The target is the type IV secretion protein Rhs from Enterobacterales.

Target sequence: MQEGTLRLLTSGELRLARELFHDAINYAKVWIHCDSYLPFGLQQPQRVMAPNGEIYFRSYNYCADFSLADIVRQHLFMHEMTHVWQFQKSYNVRLHGLFFL

Starting nanobody, numbered sequentially along the chain: QVQLVESGGGMVQPGGSLRLSCAASGFTISDYDMSWVRRAPGKGPEWVSTILSIGSYTSYADSVKGRFTISRDNAKNTLYLQMNSLKPEDTALYYCATASSRRGRKYDHWGQGTQVTVSS

The structures and binding effects that follow are computed rather than measured, and are best read as plausible estimates.

## Mutant D33I

D33I replaces the binder's Asp33, a CDR1 residue that hydrogen-bonds to and rests against target Tyr37. With this mutation, the target is predicted to find the nanobody a far looser partner than the starting design, which serves as the template. No reliable pose emerges, so the lost hydrogen bond cannot be distinguished from a poor fit of the β-branched isoleucine.

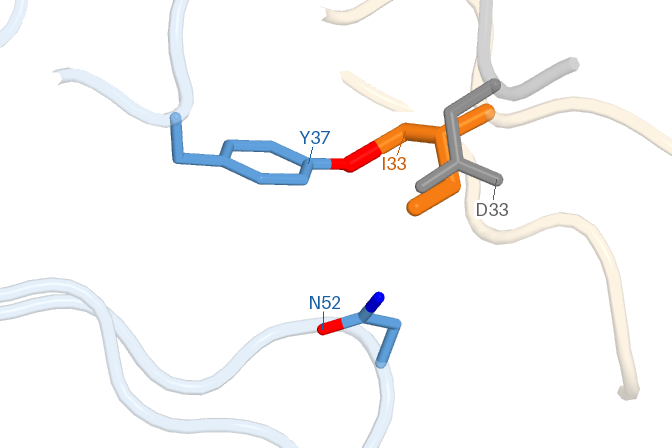
D33I is shown with the old side chain in gray, the new one in orange, and target Tyr37 and Asn52 in blue. Each close-up shows one of several predicted models, with close polar atoms joined by dashes; the description keeps to bonds found in a majority of the models.

## Mutant S56N

S56N alters Ser56 in CDR2, which has no persistent contact with the target. In the modelled complex, the mutant binds about as favorably as the template, which is retained. Asparagine finds no steady partner either, probably explaining why the polar exchange matters little.

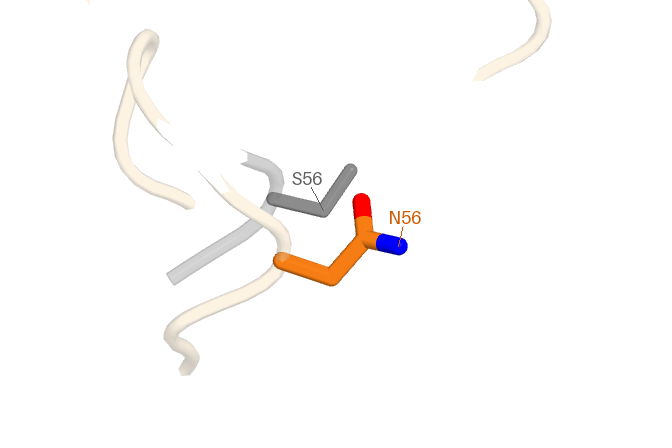
S56N is shown with no target residue close enough to draw.

## Mutant D33M

D33M substitutes a flexible, nonpolar side chain for the aspartate that bonds to target Tyr37. The change greatly decreases predicted affinity. The complex cannot be modelled with confidence, but methionine is unbranched, so β-branching alone cannot account for both results at this position.

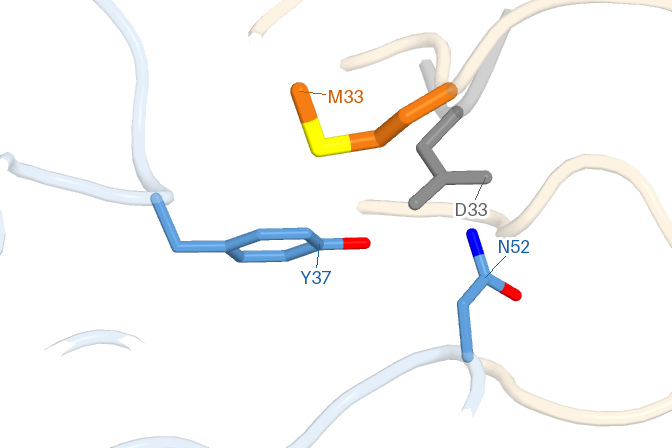
D33M is shown beside target Tyr37 and Asn52.

## Mutant D33V/R102S

D33V/R102S replaces the same aspartate together with CDR3 Arg102, which hydrogen-bonds to the backbone of target Asn52. Compared with the template, the pair is predicted to reduce affinity sharply. The pose is uncertain and the mutations are not separated, although the earlier Asp33 mutants make valine a plausible contributor.

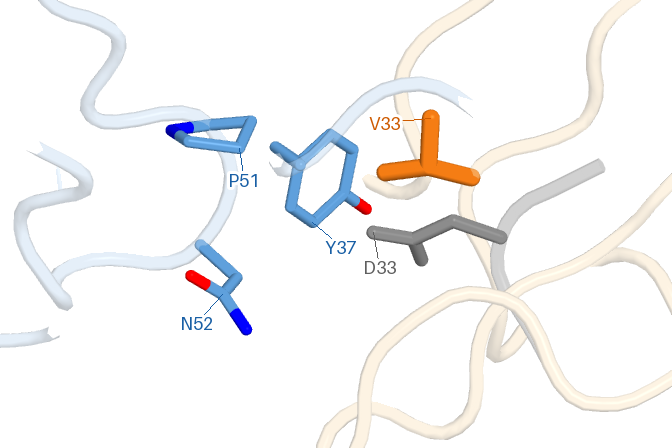
D33V is shown with target Tyr37, Pro51 and Asn52.

## Mutant A97L/G104A

A97L/G104A enlarges two CDR3 residues: Ala97 sits against target Pro39, and Gly104 grazes target Leu6 and His33. The computed comparison places this mutant below the template. No dependable pose explains why; leucine might crowd the proline, or alanine might restrict a turn that glycine permits.

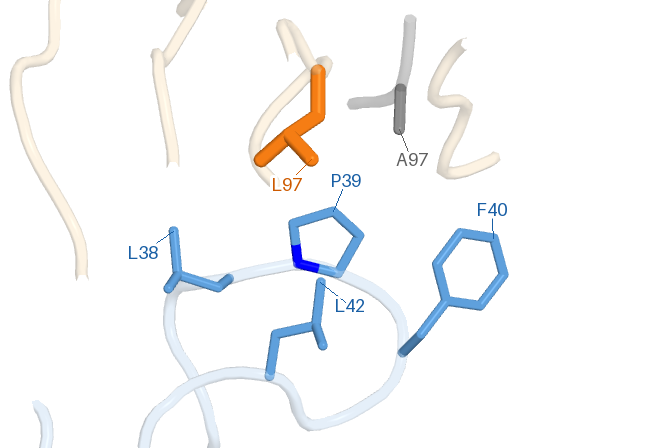
A97L is shown with target Leu38, Pro39, Phe40 and Leu42.

## Mutant L52N

L52N changes CDR2 Leu52, which only brushes target Tyr37, Pro51 and Phe87. With asparagine here, the target is expected to find the binder a tighter partner, and this mutant becomes the template.

The new amide hydrogen-bonds to the backbone of target Pro51. Elsewhere, binder Trp47 gains contact with target Leu42, and binder Ile54 meets target Arg94 through packing and a backbone hydrogen bond. A short, directional polar group probably suits the exposed backbone better than a loosely seated leucine.

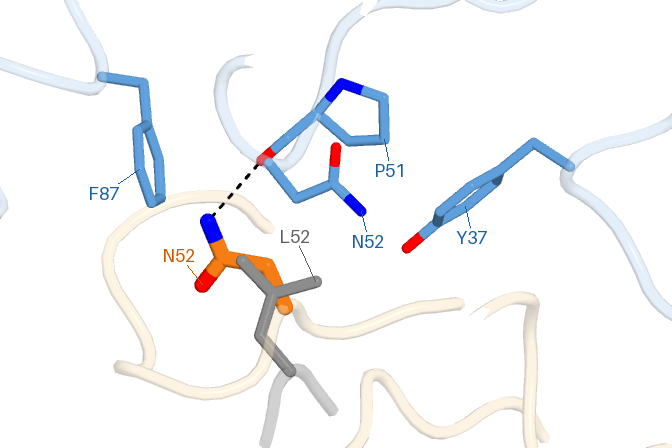
L52N is shown with target Tyr37, Pro51, Asn52 and Phe87.

## Mutant I54R

I54R places a charge in CDR2, where Ile54 lies against the helical target residues Phe87, Ser90, Tyr91 and Arg94. In the predicted complex, this mutant binds less favorably than the template. Arginine retains only Tyr91 from that patch, and new hydrogen bonds elsewhere accompany the loss of those between binder Ser100 and target Tyr37. A compact hydrophobic residue likely fits the aromatic surface better than a long cation near target Arg94.

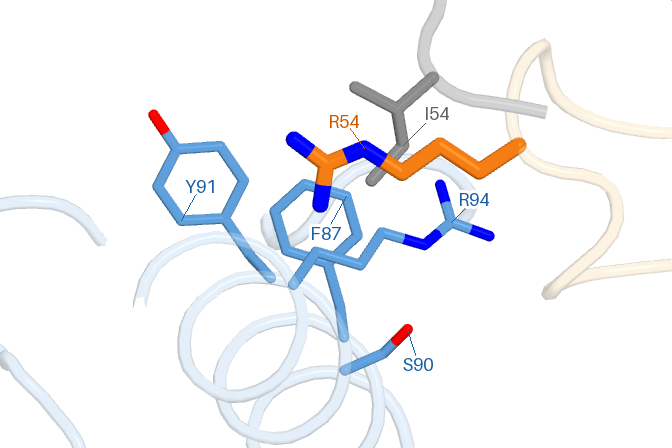
I54R is shown with target Phe87, Ser90, Tyr91 and Arg94.

## Mutant S35Y/S56D

S35Y/S56D alters CDR1 Ser35, which touches target Pro39, and CDR2 Ser56, now at the fringe of target Phe87, Ser90 and Arg94. Together, the changes decrease the binder's computed affinity.

Tyr35 reaches target Leu38 as well as Pro39, and Asp56 hydrogen-bonds to target Ser90. However, framework Val37 loses target Phe40 and Leu42, and framework Trp47 also loses Leu42. The bulky tyrosine may push this hydrophobic loop away, though neither mutation is tested alone.

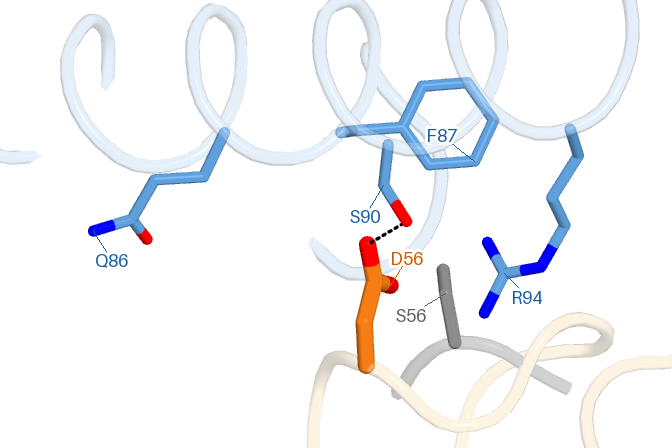
S56D is shown with target Gln86, Phe87, Ser90 and Arg94.

## Mutant S100G/D108H

S100G/D108H lies in CDR3. Ser100 hydrogen-bonds to the backbone of target Ser36 and Tyr37 and packs against Tyr37 and Tyr56, while Asp108 skims target Pro39 and Phe40. Relative to the template, the pair is predicted to enhance affinity, and both mutations are carried forward with L52N.

Gly100 keeps the main-chain hydrogen bond to target Tyr37, His108 has no steady partner, and binder Arg102 and Arg103 lose contacts with target Phe87 and Glu54, respectively. These contacts do not explain the gain. Glycine may relax the loop, or removing a charge near nonpolar residues may help.

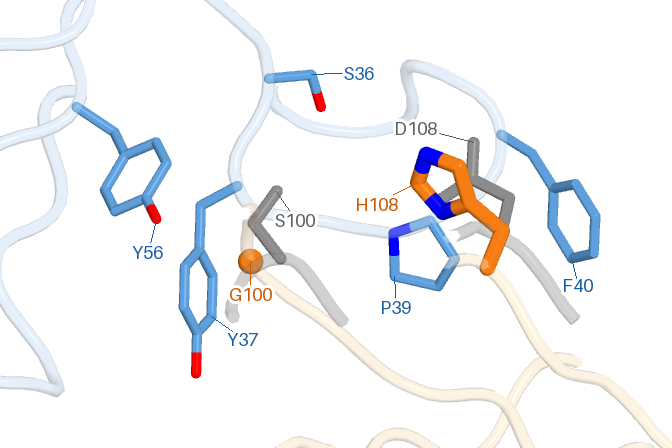
S100G/D108H is shown with target Ser36, Tyr37, Pro39, Phe40 and Tyr56.

## Mutant S59L/G100M

S59L/G100M replaces CDR2 Ser59, marginally in contact with target Arg47 and Met49, and Gly100, whose backbone pairs with that of target Tyr37. The prediction ranks this mutant far below the template. Leu59 settles against target Met49, but Met100 loses the backbone bond and binder Val37 parts from target Phe40. Bulk at position 100 is the likelier cause, although it is not isolated here.

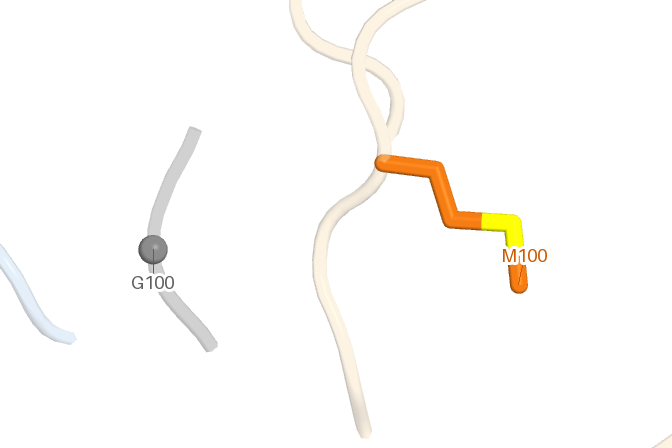
G100M is shown with the old binder laid onto the new pose and no target residue within drawing range.

## Mutant A99V

A99V adds two methyl groups to CDR3 Ala99, which rests on target Tyr37. The target is predicted to find the resulting binder a much looser partner. Valine touches both Tyr37 and Pro39 of the target, yet binder Asp33, Ser35 and Val37 lose their respective contacts with target Asn52, Pro39 and Phe40. The extra volume seems to wedge neighboring surfaces apart.

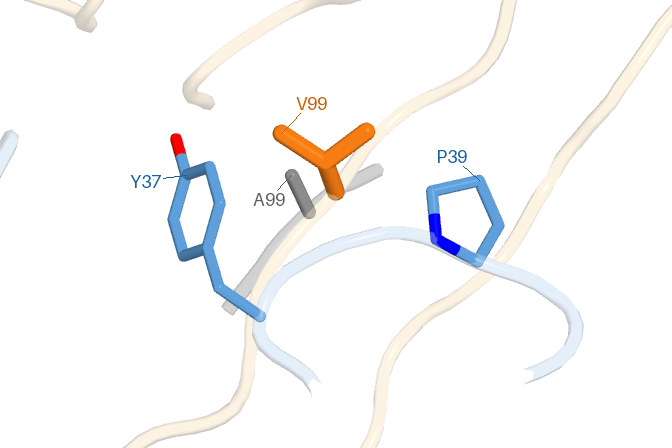
A99V is shown beside target Tyr37 and Pro39.

## Mutant I29F

I29F exchanges CDR1 Ile29, which makes no lasting target contact, for an aromatic residue. As modelled, the mutant binds about as favorably as the template and is not adopted. Phenylalanine also stays off the interface, consistent with this neutral result, although framework Pro45 and Trp47 lose contact with target Leu42 and Arg47, respectively.

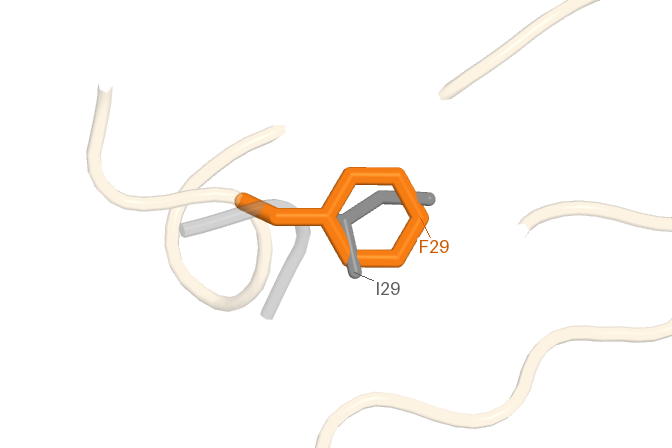
I29F is shown with no target residue near enough to appear.

## Mutant D33L

D33L replaces Asp33, which in the present template leans on target Tyr37 and hydrogen-bonds to it and to target Asn52. The change greatly increases predicted affinity and is incorporated into the template.

The pose shifts, and Leu33 nestles against target Tyr37, Pro51 and Asn52. Binder Asp31 gains a backbone hydrogen bond to target Asn52, and framework Val37 and Pro45 reach target Pro39 and Phe40, respectively, while binder Ser35 and Trp47 give up some packing.

Hydrophobicity alone is an unlikely explanation, since the isoleucine, methionine and valine mutants fare so poorly. Leucine's shape may fit where theirs do not, but those mutants also lack L52N and S100G/D108H, so the surrounding sequence may matter too.

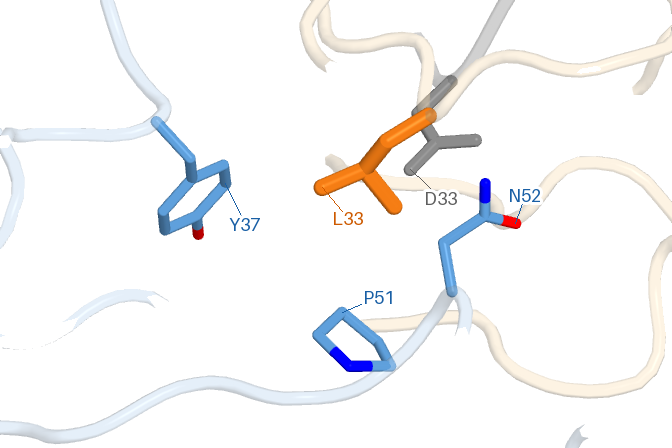
D33L is shown with target Tyr37, Pro51 and Asn52.

## Mutant G100H

G100H adds an imidazole side chain at Gly100, whose backbone now hydrogen-bonds to target Tyr56. Compared with the template, it is predicted to reduce affinity severely. No trustworthy pose is obtained, but the result agrees with the methionine-containing mutant in suggesting little room here.

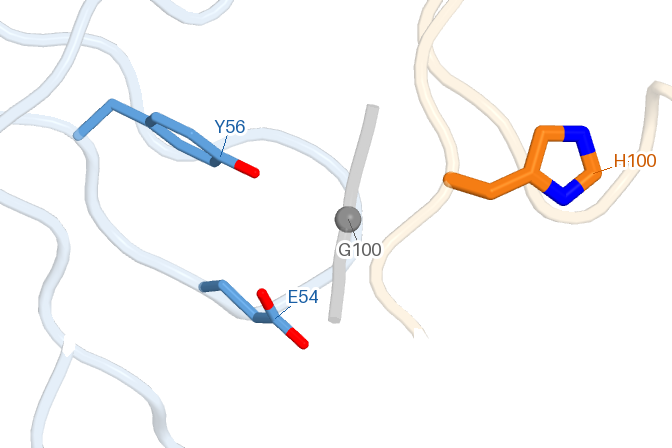
G100H is shown with target Glu54 and Tyr56.

## Mutant S101Y

S101Y enlarges CDR3 Ser101, which contacts target Leu6 and Trp31 and bonds to target Glu54 through both backbone and hydroxyl. Its computed binding is far worse than the template's. The binder's placement is uncertain, but tyrosine is probably too long to reproduce serine's close hydrogen bonding against these strands.

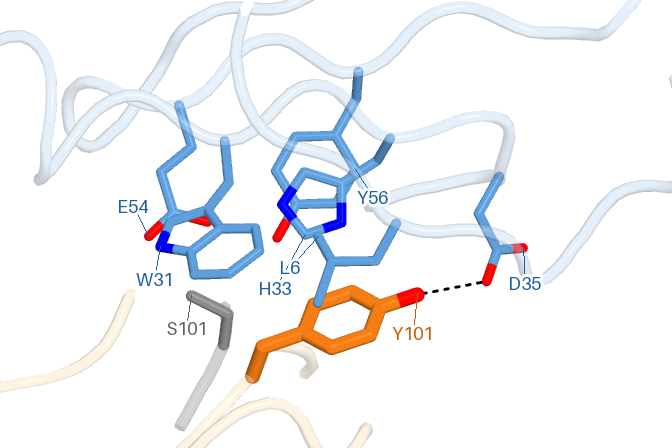
S101Y is shown with target Leu6, Trp31, His33, Asp35, Glu54 and Tyr56.

## Mutant R105F

R105F replaces CDR3 Arg105, which makes only glancing contact with target Leu6. With phenylalanine here, the target is expected to find the nanobody a far looser partner, and the template stands.

Phe105 has no stable target contact. Binder Gly100 switches its backbone bond from target Tyr56 back to Tyr37, and the Asp31 and Val37 contacts gained with D33L disappear. Local contacts do not explain so large a penalty, which may arise indirectly through the conformation of CDR3.

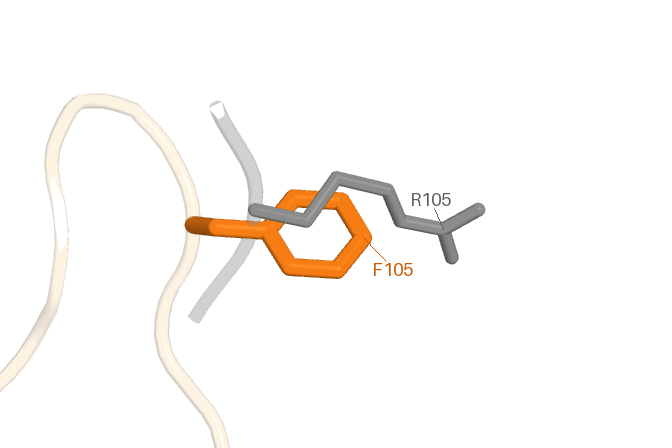
R105F is shown with the old binder laid onto the new pose and no target residue close enough to draw.

## What the target favors

The best design in the series carries D33L/L52N/S100G/D108H. It is predicted to bind far better than the starting nanobody, with a confidently modelled interface.

Final sequence: QVQLVESGGGMVQPGGSLRLSCAASGFTISDYLMSWVRRAPGKGPEWVSTINSIGSYTSYADSVKGRFTISRDNAKNTLYLQMNSLKPEDTALYYCATAGSRRGRKYHHWGQGTQVTVSS

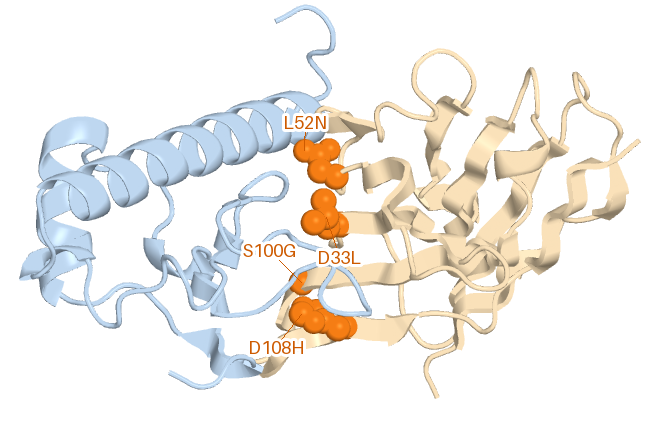
The whole final complex is shown with the target in pale blue, the binder in pale orange, and side chains that differ from the start as orange spheres.

The predictions favor close, largely nonpolar packing around the target loop from Tyr37 to Leu42. Binder Leu33, Thr50 and Ala99 meet Tyr37, while Ala97 and framework Val37, Pro45, Trp47 and Trp110 cover the loop's other hydrophobic residues. At position 33, the evidence supports leucine in this sequence context, rather than hydrophobic residues generally. In CDR2, the preference is for a short amide at 52, bonding to the backbone of target Pro51, and a compact hydrophobic residue at 54, against target Phe87 and Tyr91.

In CDR3, the models favor small residues at 99, 100 and 101, and possibly 97, with Gly100 and Ser101 hydrogen-bonding to target Tyr56 and Glu54. Binder His108 also bonds to target Tyr56, and binder Lys106 forms a salt bridge with target Asp35, though that lysine is never varied. The predictions argue against added bulk from 99 to 101, arginine at 54, phenylalanine at 105, and new local contacts that come at the expense of framework packing on target Phe40.